Student: The target is an alkylhydroperoxidase from Hyphomicrobiales.

Target sequence: MQPRLNFYKASQEAYNAVKNLEDYVQGCGLERRHIHLIKLRASIINHCAYCIDMHAKESRHDGLSEQWINLMSAWEESPIYDDKERALLTWVDAVTRVADTHVPDSAYETLKAHFTEEDMVKITVAIGVINIWNRLCVGFRAMHPIDQPAKAA

Starting minibinder: QISRAELIRRLKEYMHIRFDGYSDERLRALLEGSAAGDEEAIEQIEDFAFAFSLYYPGMSPFLSRETKEELAAAFQ

Backbone model:
């Protein structure tokens, strides 16, 4: 598969606008592991291979286990995600699929039980920002790097 | 504003994240190829620089030839 275009070279201004929002998300005070959760889960929902590759690698580097990463595609079936993570995952799913879910009261009340109103807004902005990246990458067919196998022991 | 040394440290760290399973020698060769005009190496390093800019707030998605050469030297 070949990229359709390089969007950051095609419009630096558009890239800079999204990058400014990205920098806000990274610096707004949300826990780093929650940012990884939001980015990885939204990317899985939107089937963005480029973003899944990126956020799995970044999560692993920051200490998230292989199991945590690998089971996120089916998180409801796994007990490894704590109540706060499950509230986030529910919210990411509902908001990413907003046209289908209309973000039900149960998702809101579950999120409210674990986060301040300020953090709920920040979380929702973070979901929006990763969805922008997912759309750019899928729409213009960004290509992830191809890994090299580690040497056999 | 960060120092050149800190910039190179961040770039080196992220090369290891982004290019999983690559030896230091192969990473150096990729950077040297990009600096020398190898089109495949240029494309890979451009993607790397874009991803780097998202991982570290405030970082540019564009690497100069000088920065590529300095980074390649850090993999010796």
């Amino acid at each position: 598969m070949q990229p359709r275009l390089n969007f950051y070279k095609a419009s630096q201004e558009a890239y800079n606008a999204v990058k400014n929002l990205e920098d806000y998300v990274q610096g707004c005070g949300l826990e780093r592991r929650h940012i990884h959760l939001i980015k990885l889960r939204a990317s899985i929902i939107n089937h963005c291979a480029y973003c899944i590759d990126m956020h799995a690698k970044e999560s692993r580097h920051d200490g998230l286990s292989e199991q945590w990463i690998n089971l996120m595609s089916a998180w409801e079936e796994s007990p490894i995600y704590d109540d706060k993570e499950r509230a986030l995952l529910t919210w990411v799913d509902a908001v990413t699929r907003v046209a289908d879910t209309h973000v039900p009261d149960s998702a809101y009340e579950t999120l409210k039980a674990h986060f301040t109103e300020e953090d709920m807004v920040k979380i929702t902005v973070a979901i929006g920002v990763i969805n922008i990246w997912n759309r750019l990458c899928v729409g213009f067919r960004a290509m992830h790097p191809i890994d090299q196998p580690a040497k056999a022991a | 504003q960060i120092s050149r040394a800190e910039l190179i440290r961040r770039l080196k760290e992220y090369m290891h994240i982004r290019f999983d399973g690559y030896s230091d020698e192969r990473l150096r060769a990729l950077l040297e190829g990009s600096a020398a005009g190898d089109e495949e190496a240029i494309e890979q390093i451009e993607d790397f620089a874009f991803a780097f800019s998202l991982y570290y707030p405030g970082m540019s998605p564009f690497l100069s030839r000088e920065t590529k050469e300095e980074l390649a030297a850090a993999f010796q």

Tutor: Every structure and every verdict on binding here comes from prediction, not measurement.

Student: The first round is Y14->F. Binder Y14 lies against target E58 and hydrogen-bonds to it. Does the mutation improve affinity?

Tutor: No, predicted affinity drops. Phenylalanine keeps the ring but lacks the hydroxyl, and it only grazes target E58. The hydrogen bond probably matters, so the starting design remains our template.

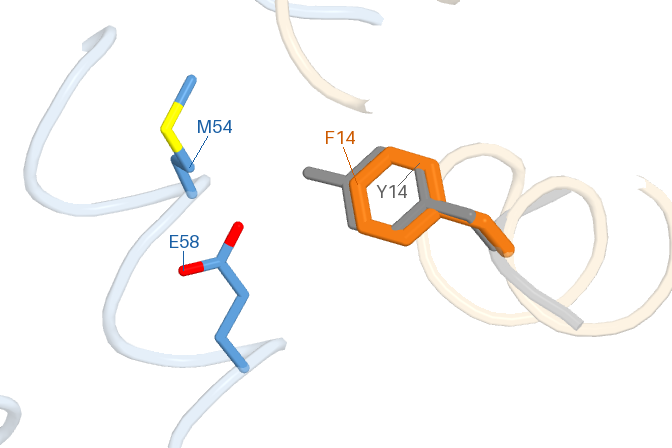
Y14->F beside target M54 and E58, with the old side chain gray, the new one orange and target residues blue. These views use one predicted model apiece and draw its polar contacts as dashes; only those that persist from model to model count as bonds in the text.

Student: Binder R26, in helix 2, hydrogen-bonds to target Q148 and rests against it. Would R26->K give me a better binder?

Tutor: No, an equivalent one by prediction, so the template keeps arginine. Lysine scarcely reaches target Q148, which suggests that this contact contributes little.

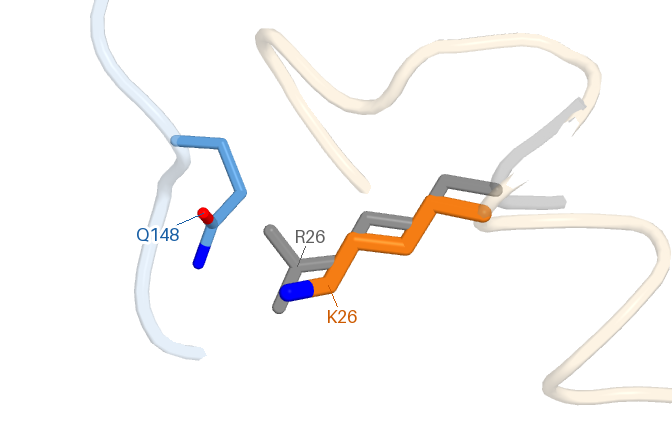
R26->K beside target Q148.

Student: In helix 3, binder Y55 hydrogen-bonds to target R32 and D62 and leans on E58. Does Y55->E make the binder less effective?

Tutor: Yes, it is predicted to bind less effectively. The glutamate forms a salt bridge with target R32 but also sits against the negatively charged E58. That repulsion, together with the loss of the ring, may outweigh the new bridge.

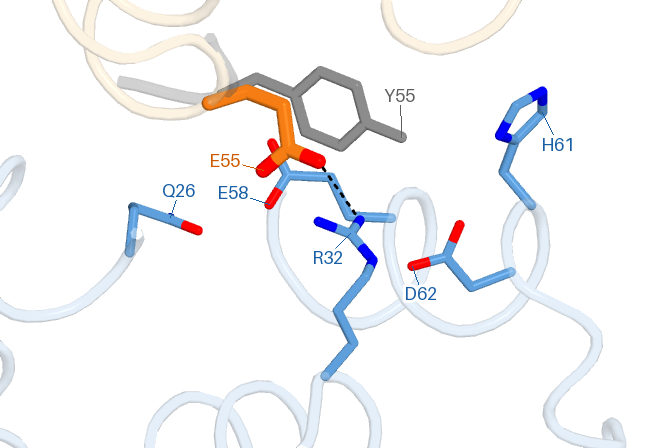
Y55->E among target R32, E58, H61 and D62.

Student: Binder Y22, in a loop, hydrogen-bonds to the backbone of target I146 and touches Q148. Does Y22->F hurt or help?

Tutor: Neither, as modelled, and the tyrosine stays. The phenylalanine ring still meets target Q148, so the hydroxyl appears dispensable here, unlike the one on binder Y14.

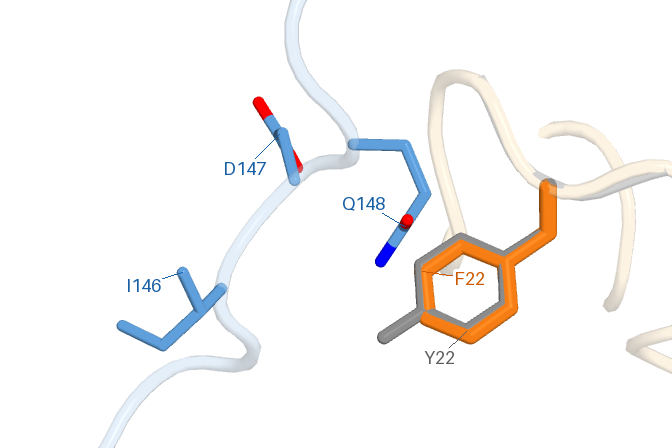
Y22->F near target I146, D147 and Q148.

Student: Binder P61, another loop residue, rests on target Y15. Does P61->G reduce affinity?

Tutor: No, computed affinity seems steady, and the template is unchanged. Glycine gives up most of the contact with target Y15, so that packing is probably a minor part of the interface.

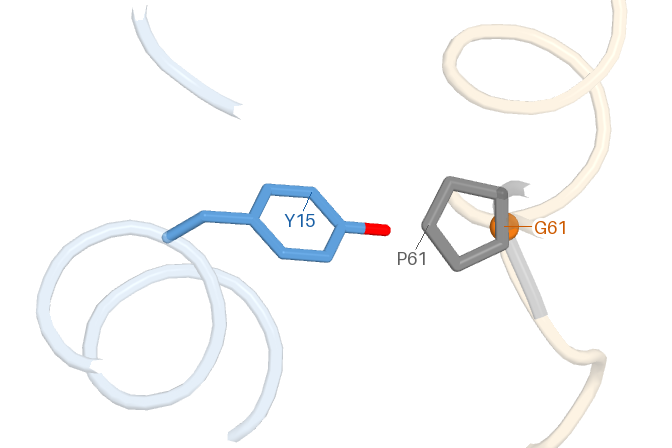
P61->G beside target Y15.

Student: Binder R18, in helix 1, forms a salt bridge with target D53, a hydrogen bond to Y50 and a backbone hydrogen bond with K57, and it touches P145. How does R18->D affect recognition of the target?

Tutor: Predicted recognition suffers badly. The binder can no longer be placed with confidence, so there are no new contacts to interpret. A likely cause is that aspartate brings a negative charge where target D53 had a positive partner.

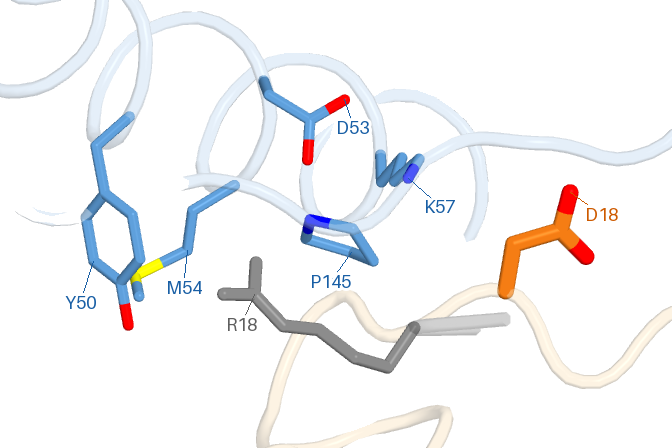
R18->D laid onto the template's pose, with target Y50, D53, K57 and P145.

Student: Binder D20, in the loop after helix 1, sits against target D147 and shares a backbone-to-backbone hydrogen bond with Q148. Does D20->V improve affinity?

Tutor: Yes, predicted affinity improves, and this becomes the template. Valine keeps the backbone bond and nestles against target K57 and D147. The gain plausibly comes from removing the repulsion between two aspartates while adding some packing.

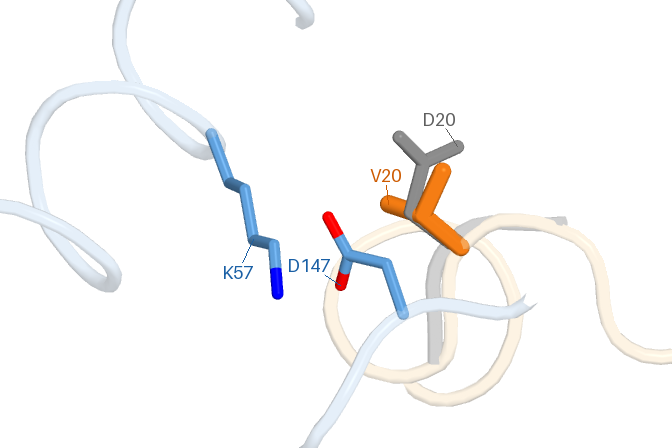
D20->V beside target K57 and D147.

Student: On that template, would Y14->R give me a better binder? It puts a positive charge in place of the tyrosine bonded to target E58.

Tutor: No, a far worse one is predicted. Arginine could in principle pair with glutamate, but it finds no stable contact. The binder shifts, and its I17, F19 and R26 lose their packing against target E58, P145 and Q148, respectively. The tyrosine may help set the whole pose.

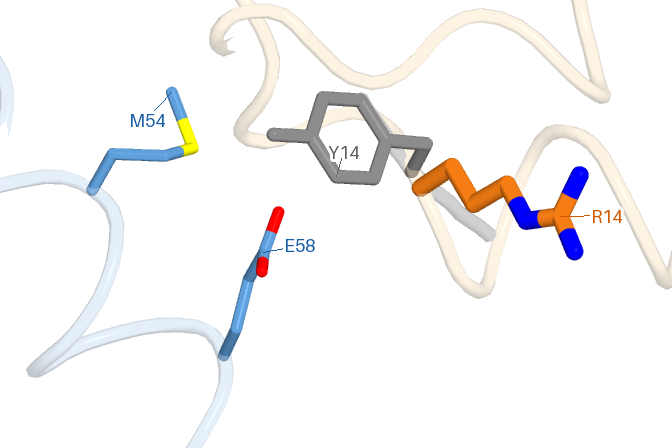
Y14->R with target M54 and E58.

Student: Binder P57, in the loop after helix 3, lies against target Q26. Does P57->Y make binding less effective?

Tutor: Yes, less effective in the prediction. Tyrosine touches target D23 as well as Q26, so the contacts don't explain the decline. Proline's restricted backbone may be what the loop needs.

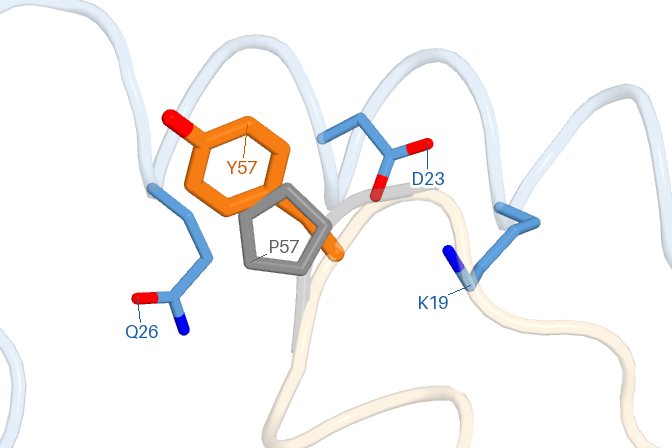
P57->Y near target K19, D23 and Q26.

Student: Does P57->N, with a smaller, polar side chain facing target Q26, hurt or help?

Tutor: It hurts predicted binding. Asparagine also reaches target D23 and Q26, but binder L54 loses a backbone hydrogen bond with that glutamine. Two quite different replacements fare worse, which supports the idea that proline shapes this loop.

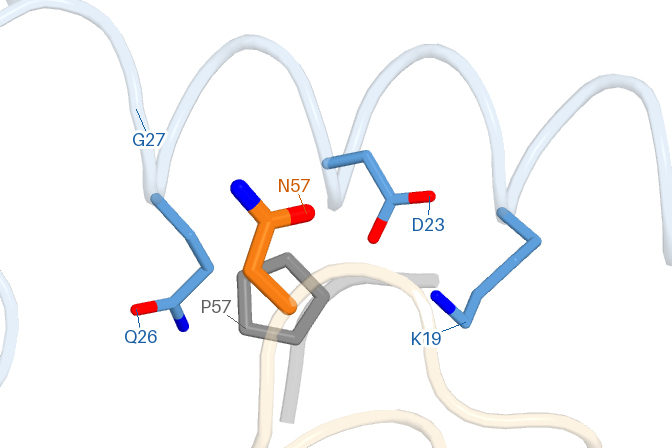
P57->N near target K19, D23, Q26 and G27.

Student: Next door, binder Y56 only brushes target K19. Does Y56->D reduce affinity?

Tutor: No, modelled affinity seems steady, and the template keeps Y56. Aspartate has just as little contact with target K19. Binder Y55 loses its hydrogen bond to target D62, which hints that this bond is expendable.

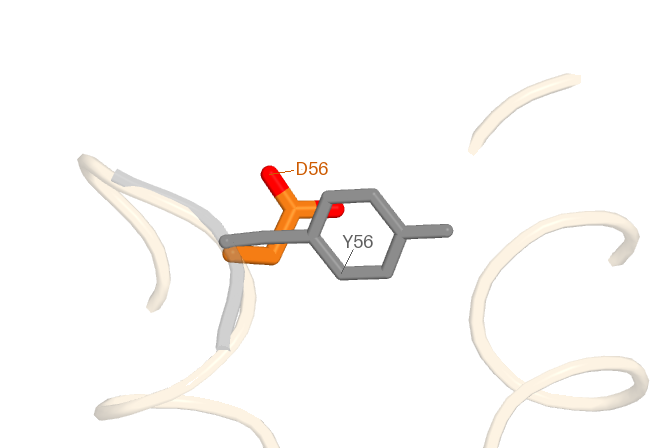
Y56->D, with no target residue close enough to be drawn.

Student: Binder A51, in helix 3, makes only faint contact with target M54. What does A51->Y do to recognition?

Tutor: Recognition is predicted to suffer greatly. The tyrosine presses against target Y50 and M54, but binder R18 loses its salt bridge with target D53, and binder F19 and D47 lose packing too. The ring is probably too bulky for this spot and displaces other contacts.

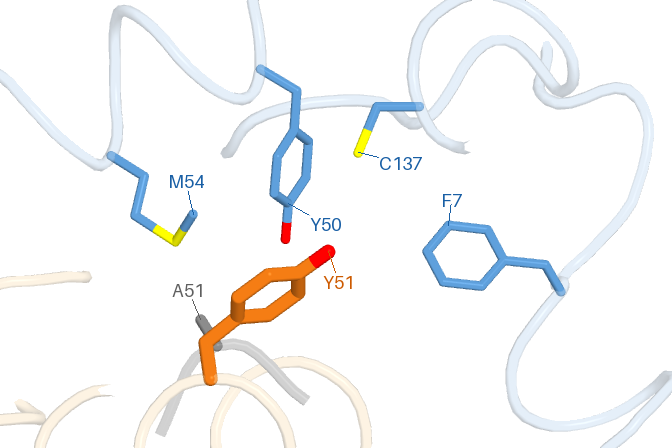
A51->Y among target F7, Y50, M54 and C137.

Student: Binder F50, also in helix 3, sits among the target's aromatic F7, Y8, Y15, Y50 and W133. Does F50->W improve affinity?

Tutor: No, computed affinity drops. Tryptophan adds a hydrogen bond to target Y15 but loses contact with Y8, while binder L54 and G58 lose backbone hydrogen bonds. The larger ring seems to fit this pocket less well, disturbing its neighbours.

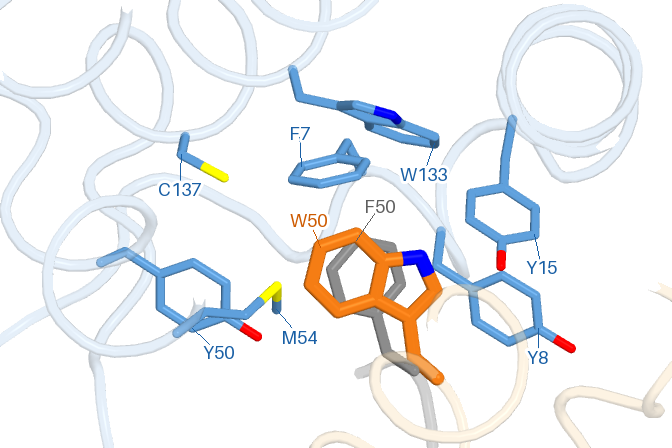
F50->W among target F7, Y8, Y15, Y50 and W133.

Student: Would Y14->H give me a better binder? Like the tyrosine that bonds to target E58, histidine has a ring and can donate a hydrogen bond.

Tutor: No, the prediction is a much worse binder. Histidine holds no lasting contact with the target, the pose shifts, and binder I17 comes away from target E58. Its shorter side chain may be unable to put a donor where tyrosine does.

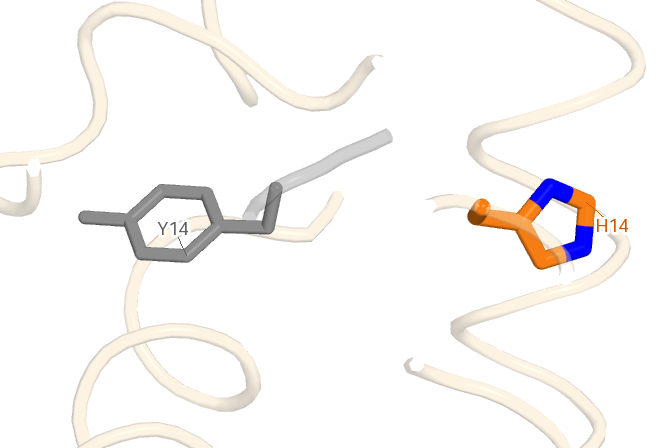
Y14->H with the old binder laid onto the new pose and no target residue near enough to be drawn.

Student: Y14->M replaces that same partner of target E58 with a flexible, nonpolar chain. Does it make the binder less effective?

Tutor: Yes, far less effective, as modelled. Methionine hardly meets target E58, binder I17 loses its contact there, and binder L54 and G58 lose backbone hydrogen bonds. The position appears to need both tyrosine's ring and its hydroxyl.

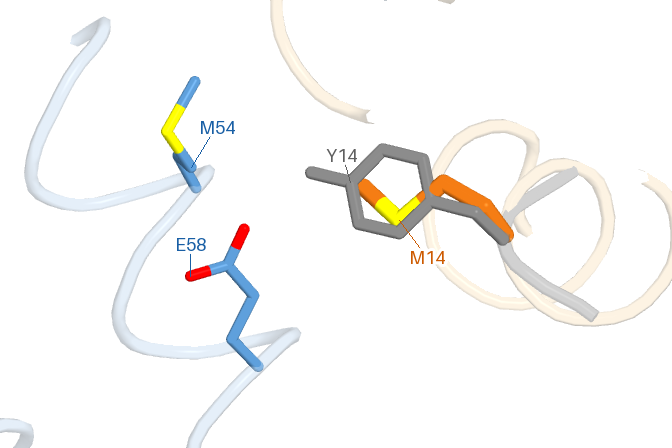
Y14->M beside target M54 and E58.

Student: Binder D47, in helix 3, touches target Y50 and hydrogen-bonds to it. Does D47->W hurt or help?

Tutor: It helps predicted binding and joins V20 in the template. Tryptophan spreads across target P3, F7, Y50, A142 and M143, with a backbone hydrogen bond to Y50. Binder E43 and E46 gain contacts with target P3 and N6, respectively, while binder R18 trades its hydrogen bond to target Y50 for packing against M54. Covering this largely nonpolar patch probably explains the gain.

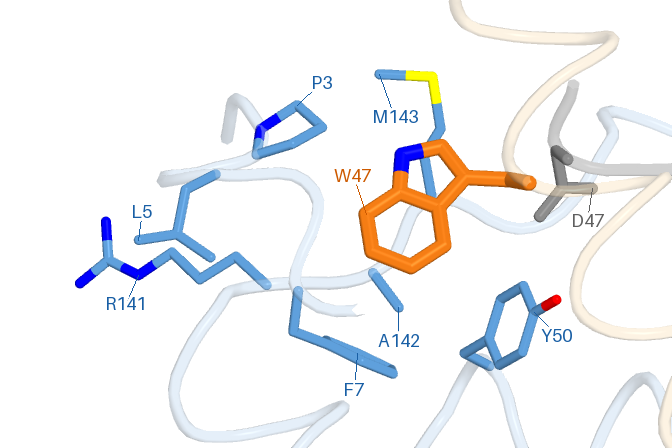
D47->W among target P3, F7, Y50, A142 and M143.

Student: In this template, binder F50 contacts target C137 as well as the aromatic pocket. Does F50->Q reduce affinity?

Tutor: Yes, predicted affinity decreases. Glutamine hydrogen-bonds to target N6 and still meets Y8 and Y15, but it loses target F7, Y50, W133 and C137. Polar bonds apparently cannot make up for a ring that fills the pocket, so phenylalanine stays.

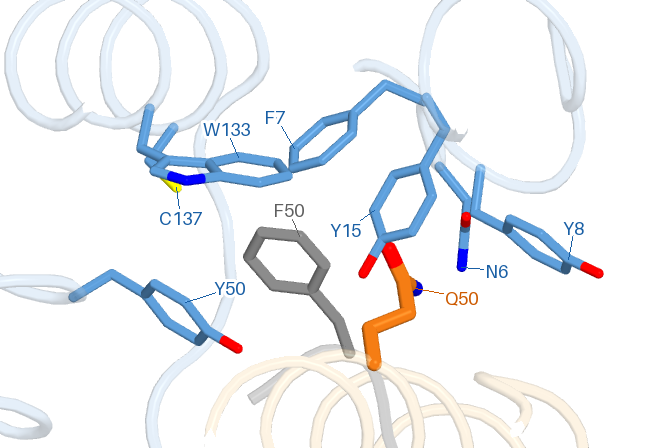
F50->Q among target N6, F7, Y8, Y15, Y50, W133 and C137.

Student: Which design comes out best overall?

Tutor: The one carrying D20->V + D47->W. It is predicted to bind far better than the start, and its interface is modelled with confidence.

Final sequence: QISRAELIRRLKEYMHIRFVGYSDERLRALLEGSAAGDEEAIEQIEWFAFAFSLYYPGMSPFLSRETKEELAAAFQ

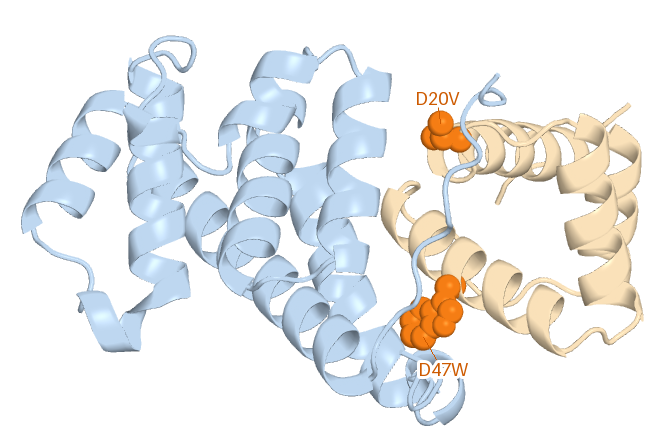
The final complex, with the target pale blue, the binder pale orange and the side chains from D20->V + D47->W as orange spheres.

Student: What does this target want from a binder?

Tutor: In binder helix 1, the predictions favor tyrosine at 14, bonded to target E58, and arginine at 18, paired with target D53. In helix 3 they favor rings of suitable size: tryptophan at 47 over the nonpolar patch, phenylalanine at 50 in the aromatic pocket, and tyrosine at 55 by target R32 and E58, with a small residue kept at binder position 51. In the binder's loops they prefer uncharged valine at 20 and proline at 57, while positions 22, 56 and 61, like 26 in helix 2, each tolerate the one mutation tried.

They disfavor negative charge near target D53, E58 or D147, extra bulk at binder positions 50 and 51, and glutamine in the aromatic pocket. New contacts seem to pay only when the existing anchors stay in place.